Q: A phenylalanine stands out among the aliphatic side chains of this helical site on a putative Fis-like DNA-binding protein from Gammaproteobacteria.

The target is: MLQGYFATLDDESVTDVYDMVIQQVEKPLIEFVLQQTAFNQSQAANILGMNRNTLKKKMQRYQIENA

The starting 83-residue minibinder is: SSLSSAEEIALAKEYVRLAREFLENAGDEREADRIIEEVRRHAEESGDPFGEILAGNGQSLRALFEANPELAELIAEKARRNQ

Here is the predicted structure of the unmutated complex.
């Protein structure tokens, strides 16, 4: 199914697939780290190697709610 | 969970490190297998189901990268630039 998929994609479609791949790793990882830090966003951001504002934007993108 | 708060944080840091390494080496079958196995080992030791979810996603992505080497190259390049 995916064999010819990327041969027909433009730059915007390649970016969307890239984001989908990153989301499959990054979303569950962010959810897990938030749970382990009892949703302490500063601590979670530190563990994830990102600043707090970046974490908030990713939480919004991935529809991760505060507990 | 049977882990202490310190052990939970250490496990989370290990998963972050492994996830980053996996993306940086997208398309490298040997590295993908090693990393997925290490994730599963942590899952077994911790008893937390998260590691199996992450390993399962890793297996799916490994198959995608094998079928799409240009995508794997893009993922690896961008992951290394984000260090």
């Amino acid at each position: 199914m995916l064999q010819g998929y990327f041969a027909t994609l433009d730059d915007e479609s390649v970016t969307d697939v890239y984001d989908m791949v990153i989301q499959q790793v990054e979303k569950p990882l962010i959810e897990f780290v938030l749970q382990q830090t009892a949703f302490n966003q500063s601590q979670a951001a530190n563990i994830l190697g990102m600043n707090r504002n970046t974490l908030k934007k990713k939480m919004q993108r991935y529809q991760i709610e505060n507990a | 969970s049977s882990l202490s708060s310190a052990e939970e944080i250490a496990l989370a840091k290990e998963y972050v490190r492994l996830a980053r390494e996996f993306l940086e080496n997208a398309g490298d079958e040997r590295e993908a297998d090693r990393i997925i196995e290490e994730v599963r080992r942590h899952a077994e030791e911790s008893g937390d189901p998260f590691g199996e979810i992450l390993a399962g996603n890793g297996q799916s992505l490994r198959a995608l990268f094998e079928a799409n080497p240009e995508l794997a190259e893009l993922i690896a390049e961008k992951a290394r630039r984000n260090q």

How do they meet?

A: Every structure and binding effect here is a model prediction, not an experimental finding. That phenylalanine, target F32, lies against binder L11, A12 and Y15 in helix 1 and F50 in helix 3. Further along, binder helices 3 and 4 cover target V17, Y18 and V21.

Q: With Y15E/I75M in the binder, is binding tightened or loosened?

A: Loosened, by the prediction. In helix 1, Y15 leans on target F32, whereas E15 only grazes target V25. In helix 4, position 75 goes from target Y18 and V21 to V14, V17 and Y18. The binder sits differently, and neither substitution can be blamed alone. Both are dropped.

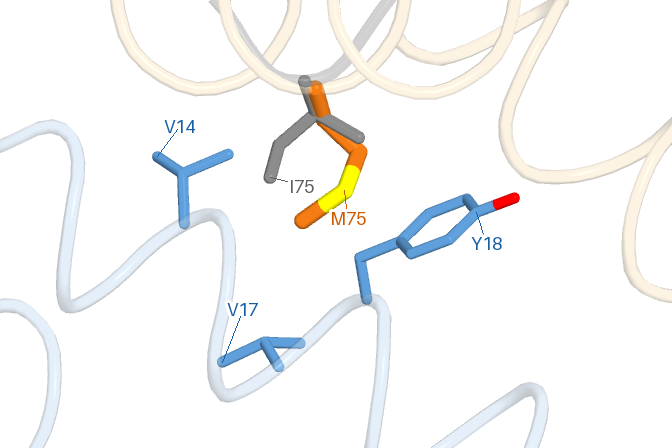
I75M beside target V14, V17 and Y18, with the old binder laid onto the new pose, the old side chain gray, the new one orange and target residues blue. Only one of the repeated predictions is pictured each time, with dashes for its possible hydrogen bonds; the description keeps to bonds found in a majority of the models.

Q: I'm thinking about L61R. Is it worth it?

A: Probably not; binding is predicted to fall sharply. L61, in helix 3, rests against target V21 and Q24, and the arginine design has no reliable placement. A charge is probably hard to accommodate on this largely nonpolar surface. L61 stays.

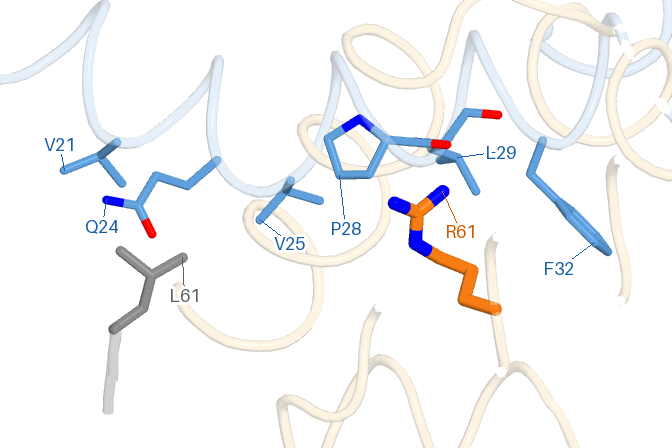
L61R laid onto the earlier pose, near target V21, Q24, V25 and P28.

Q: Would you expect L71I to help this binder engage the target?

A: No, predicted engagement is about the same. In helix 4, leucine touches target F6 and V17, while isoleucine keeps F6 only. The site seems to tolerate either hydrophobic shape. The working design is still the starting one.

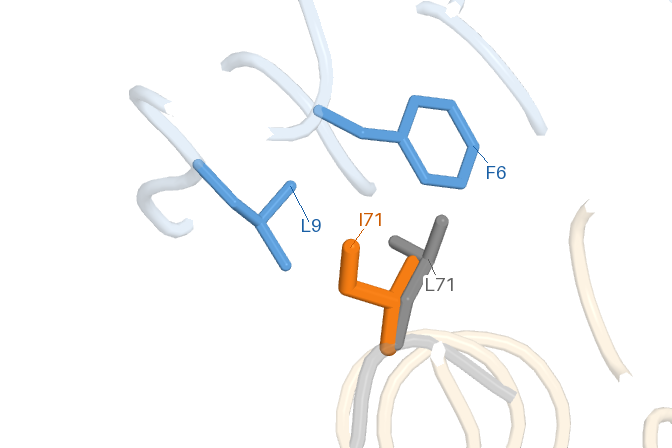
L71I near target F6 and L9, with the old binder laid onto the new pose.

Q: How does N68D fare against the working design?

A: It is predicted to fare far worse. Binder loop residue N68 lies against target F6, and with aspartate no dependable pose emerges. The two are similar in size, so a negative charge may be unwelcome while this loop sits against the ring. It is not adopted here.

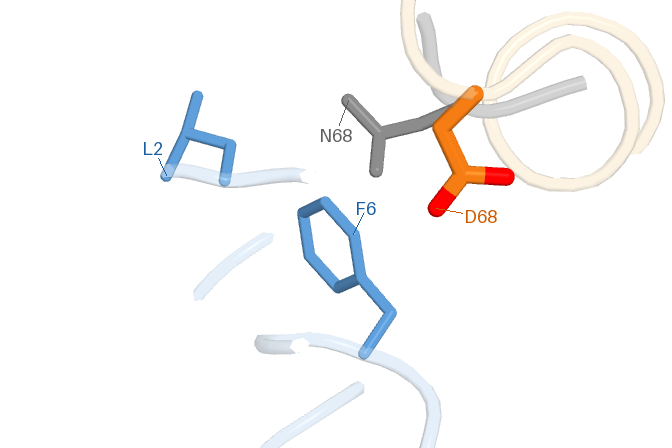
N68D laid onto the earlier pose, near target L2 and F6.

Q: Would N57I outcompete the working design for the target?

A: Yes, the model suggests it would. In helix 3, N57 hydrogen-bonds to the backbone of target Q24; I57 instead rests on target P28. A nonpolar side chain plausibly suits the proline ring well enough to repay the lost bond. Binder I9 also loses target Q36, and binder N68 leaves target F6. N57I is carried forward.

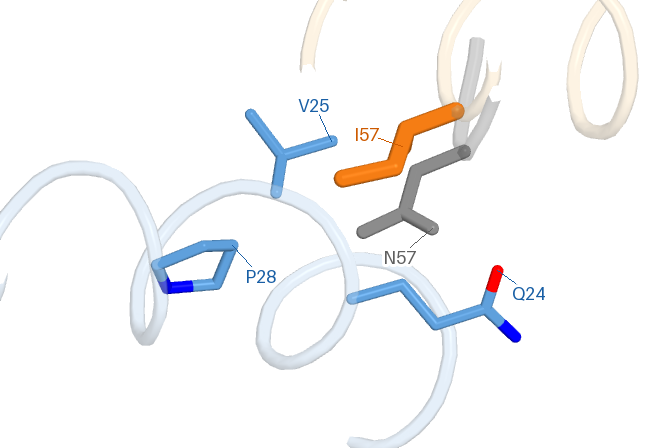
N57I with target Q24, V25 and P28.

Q: Does V16T/G58L/I75F/K78H tighten or loosen binding?

A: Neither, as modelled. Binder T16 keeps target L29 and L48, F75 keeps target Y18 and V21, and H78 keeps target Y18. In helix 3, L58 brushes target V25 where glycine had no lasting contact, but binder F65 loses target V21. Small effects could be cancelling out. None of these is kept.

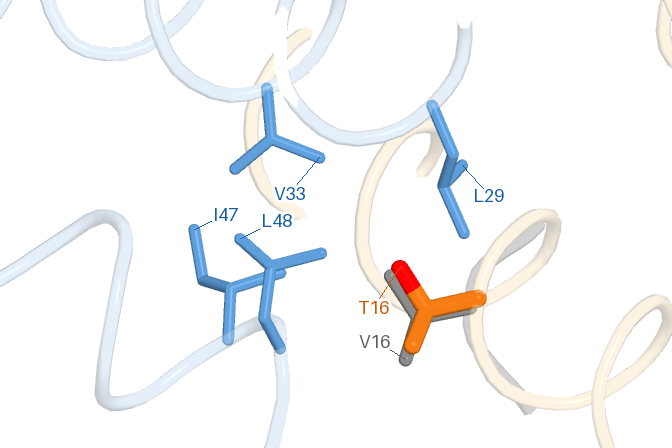
V16T with target L29, V33, I47 and L48.

Q: Is D48K/L64Y worth making?

A: Probably not; a large loss of binding is predicted. Beforehand, binder loop residue D48 contacts target F32, and L64 in helix 3 skims target V21. The new design cannot be placed with confidence. Either the charge reversal or the bulkier ring could be responsible, and both are discarded.

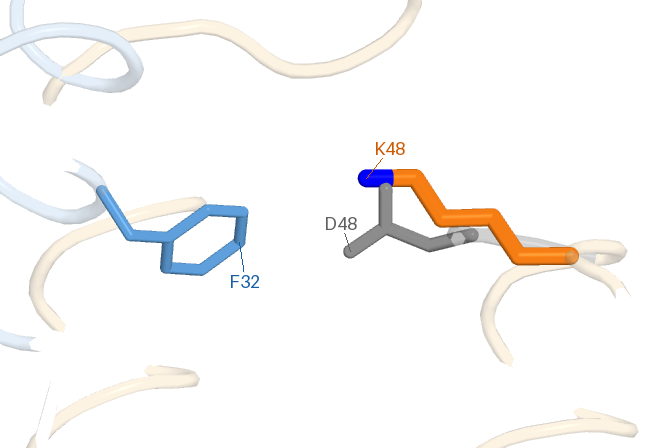
D48K laid onto the earlier pose, beside target F32.

Q: Should I53E/L71I help the binder engage?

A: Yes, it is predicted to help. In helix 3, I53 has no stable contact, while E53 just reaches target P28. Binder position 71 trades a firm contact with target V17 for light ones with F6, V17 and V21. These touches hardly explain the gain. L71I alone looks neutral, which hints at I53E, but that comparison predates N57I. Both join the working design.

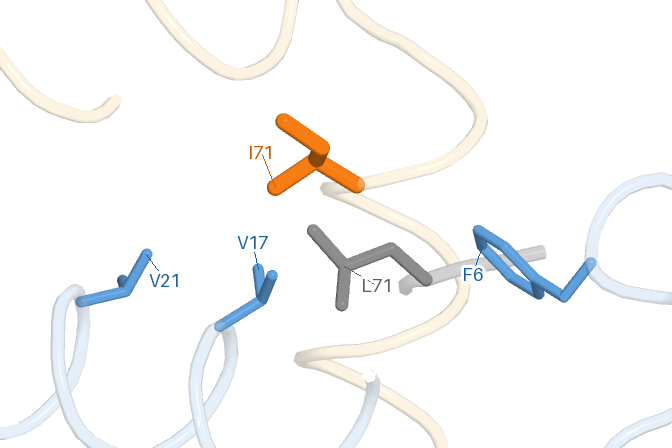
L71I with target F6, V17 and V21.

Q: How does L61A/L74V compare with the working design?

A: It fares far worse in the prediction. Binder L61 covers target V21, which alanine no longer holds. In helix 4, L74 meets target V14 and V17, whereas V74 meets Y18. The pose shifts, and binder L23 loses target I22. Shrinking these leucines probably leaves the interface underfilled, though their effects are not separated. Both leucines stay.

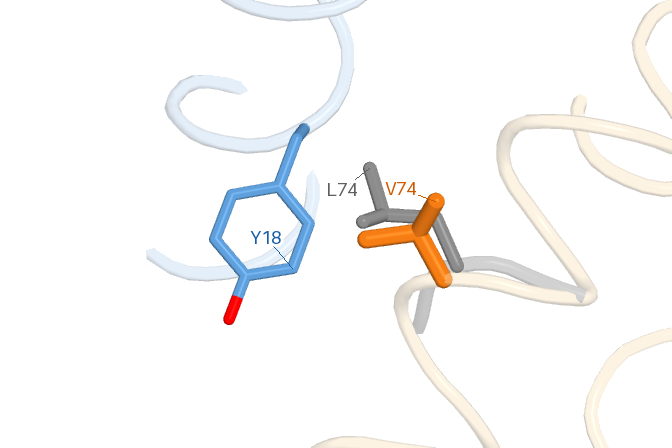
L74V beside target Y18, with the old binder laid onto the new pose.

Q: Would L74F win the target from the working design?

A: No, it is expected to lose. Phenylalanine keeps target V14 but exchanges V17 for Y18. A flat, rigid ring may fit between the target's valines less well than leucine does. L74 is retained.

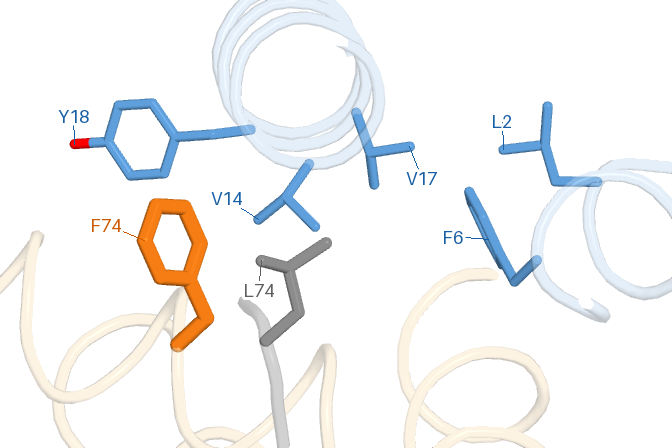
L74F with target L2, F6, V14, V17 and Y18.

Q: With A12F, is binding tighter or looser?

A: Much looser, by the model's account. A12, in helix 1, sits against target F32. F12 instead meets target P28 and L29, and the binder is displaced. Alanine's small size likely lets the helix approach the target's ring closely. A12 remains.

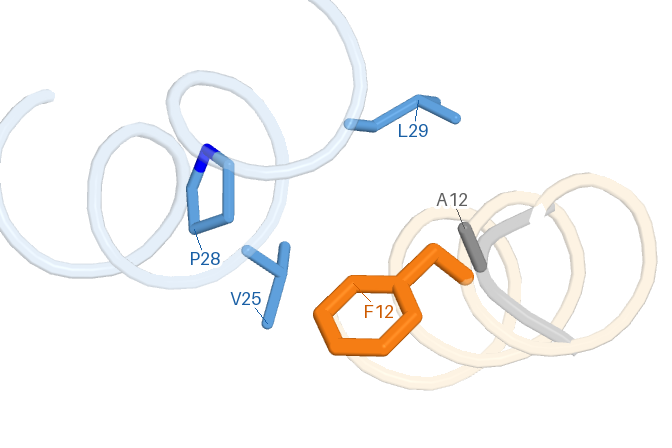
A12F near target V25, P28 and L29, with the old binder laid onto the new pose.

Q: What about K78Q? Is that worthwhile?

A: Not for binding; no real change is expected. At this helix 4 position, both lysine and glutamine lie along target Y18, which suggests that the positive charge is dispensable. The working design is unchanged.

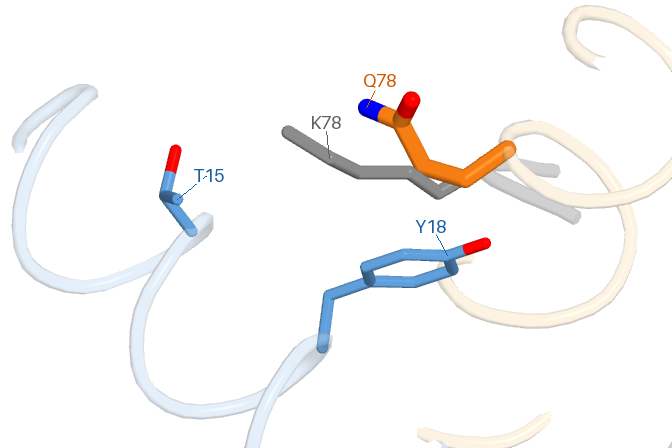
K78Q with target T15 and Y18.

Q: Would you expect E8R/A55G/N68D/K78Q to aid engagement?

A: Yes, the prediction says it should. In helix 1, E8 only grazes target Q36, while the longer R8 settles against it. Binder position 78 stays on target Y18, and positions 55 and 68 have no persistent contact before or after. E8R is a plausible contributor, but no design isolates it. N68D may be tolerated now because the loop has already left target F6. All four are carried forward.

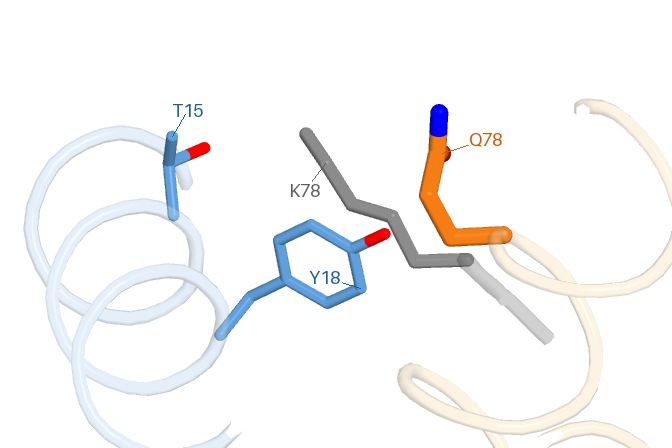
K78Q in the combined design, with target T15 and Y18.

Q: How does D48E measure up to the working design?

A: About equally, as predicted. Either acidic side chain in this binder loop contacts target F32, so the extra length seems tolerated. Binder R8 gains a hydrogen bond to target Q36 without evident benefit. D48 stays.

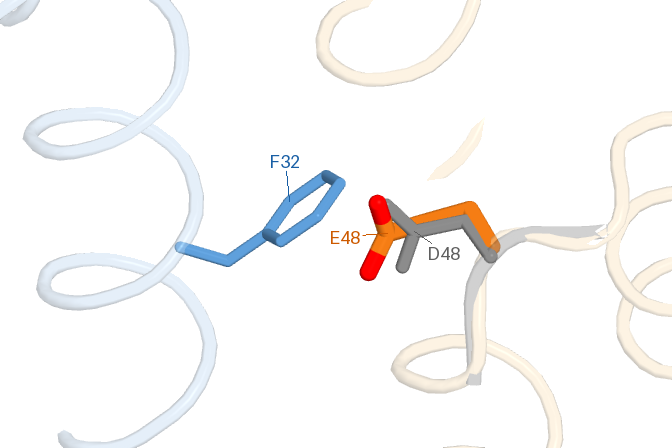
D48E beside target F32.

Q: Would G56R outcompete the working design?

A: Plausibly not; they are modelled as evenly matched. Neither glycine nor arginine at this helix 3 position holds any contact with the target, which probably explains the indifference. It is left out.

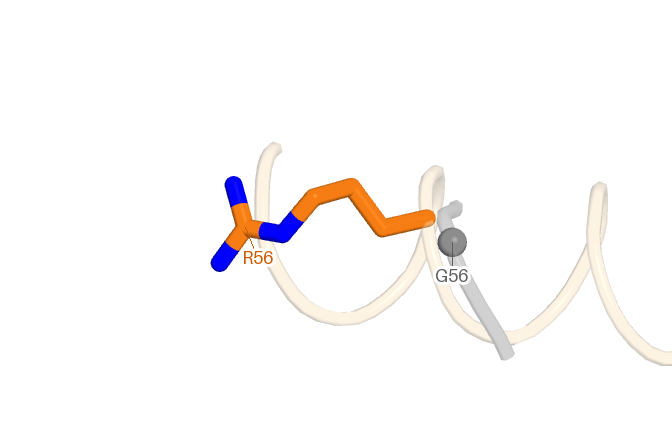
G56R, with no target residue close enough to be drawn.

Q: Does K13Y tighten binding or loosen it?

A: Seemingly neither, in the prediction. Both side chains reach target I47 from helix 1, presumably through their nonpolar portions. Binder A12 and V16 also pick up target I47, while binder D48 loses target F32, so the changes may offset each other. K13 is kept.

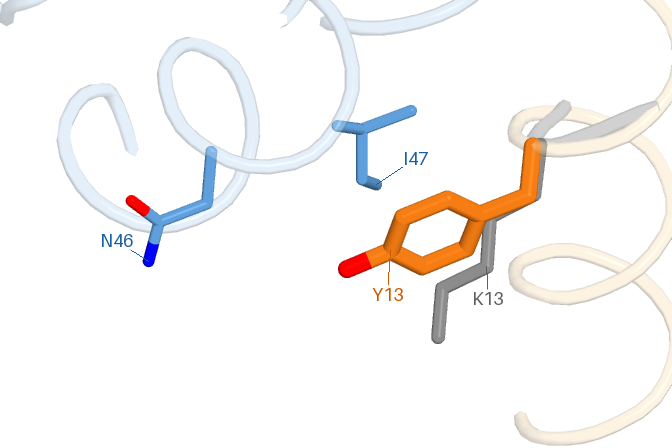
K13Y with target N46 and I47.

Q: Which design comes out best overall?

A: The one carrying E8R/I53E/A55G/N57I/N68D/L71I/K78Q. It is predicted to bind far better than the start, with a confidently modelled interface.

Its sequence is: SSLSSAERIALAKEYVRLAREFLENAGDEREADRIIEEVRRHAEESGDPFGEELGGIGQSLRALFEADPEIAELIAEQARRNQ

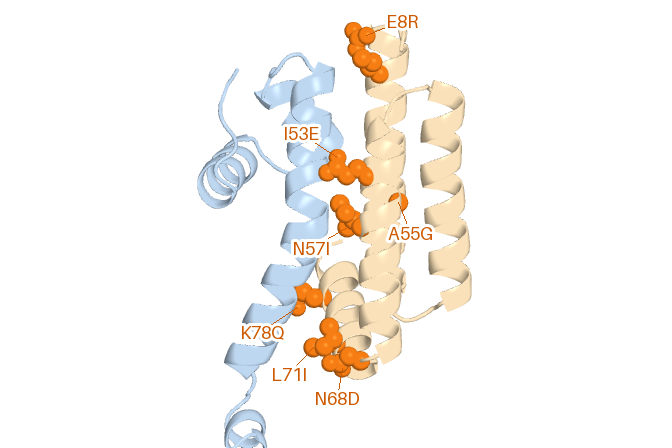
The whole final complex, with the target pale blue, the binder pale orange and the side chains that differ from the start as orange spheres.

Q: So what does this target want from a binder?

A: The predictions favor a mostly nonpolar face with carefully sized side chains. Around target F32, they favor a small residue at binder position 12, surrounded by L11, Y15, F50 and a loop residue at 48, where either acid serves. Nearby, binder R8 and I9 meet target Q36, binder I9 and K13 meet target I47, and binder V16 covers target L29 and L48.

In the middle, they prefer isoleucine to asparagine at binder 57, against target Q24, V25 and P28. Binder L61 and F65 cover target V21, and binder L23 meets target I22. Helix 4 supplies aliphatic I71, L74 and I75 for target V17, V14 and Y18, respectively. Binder positions 13, 56 and 78 look more permissive.

The predictions disfavor a bulky ring at binder 12 or 74, arginine at 61, and aspartate at 68 while that loop touches target F6. They also disfavor the pairs Y15E/I75M, D48K/L64Y and L61A/L74V, without showing which member of each does the harm.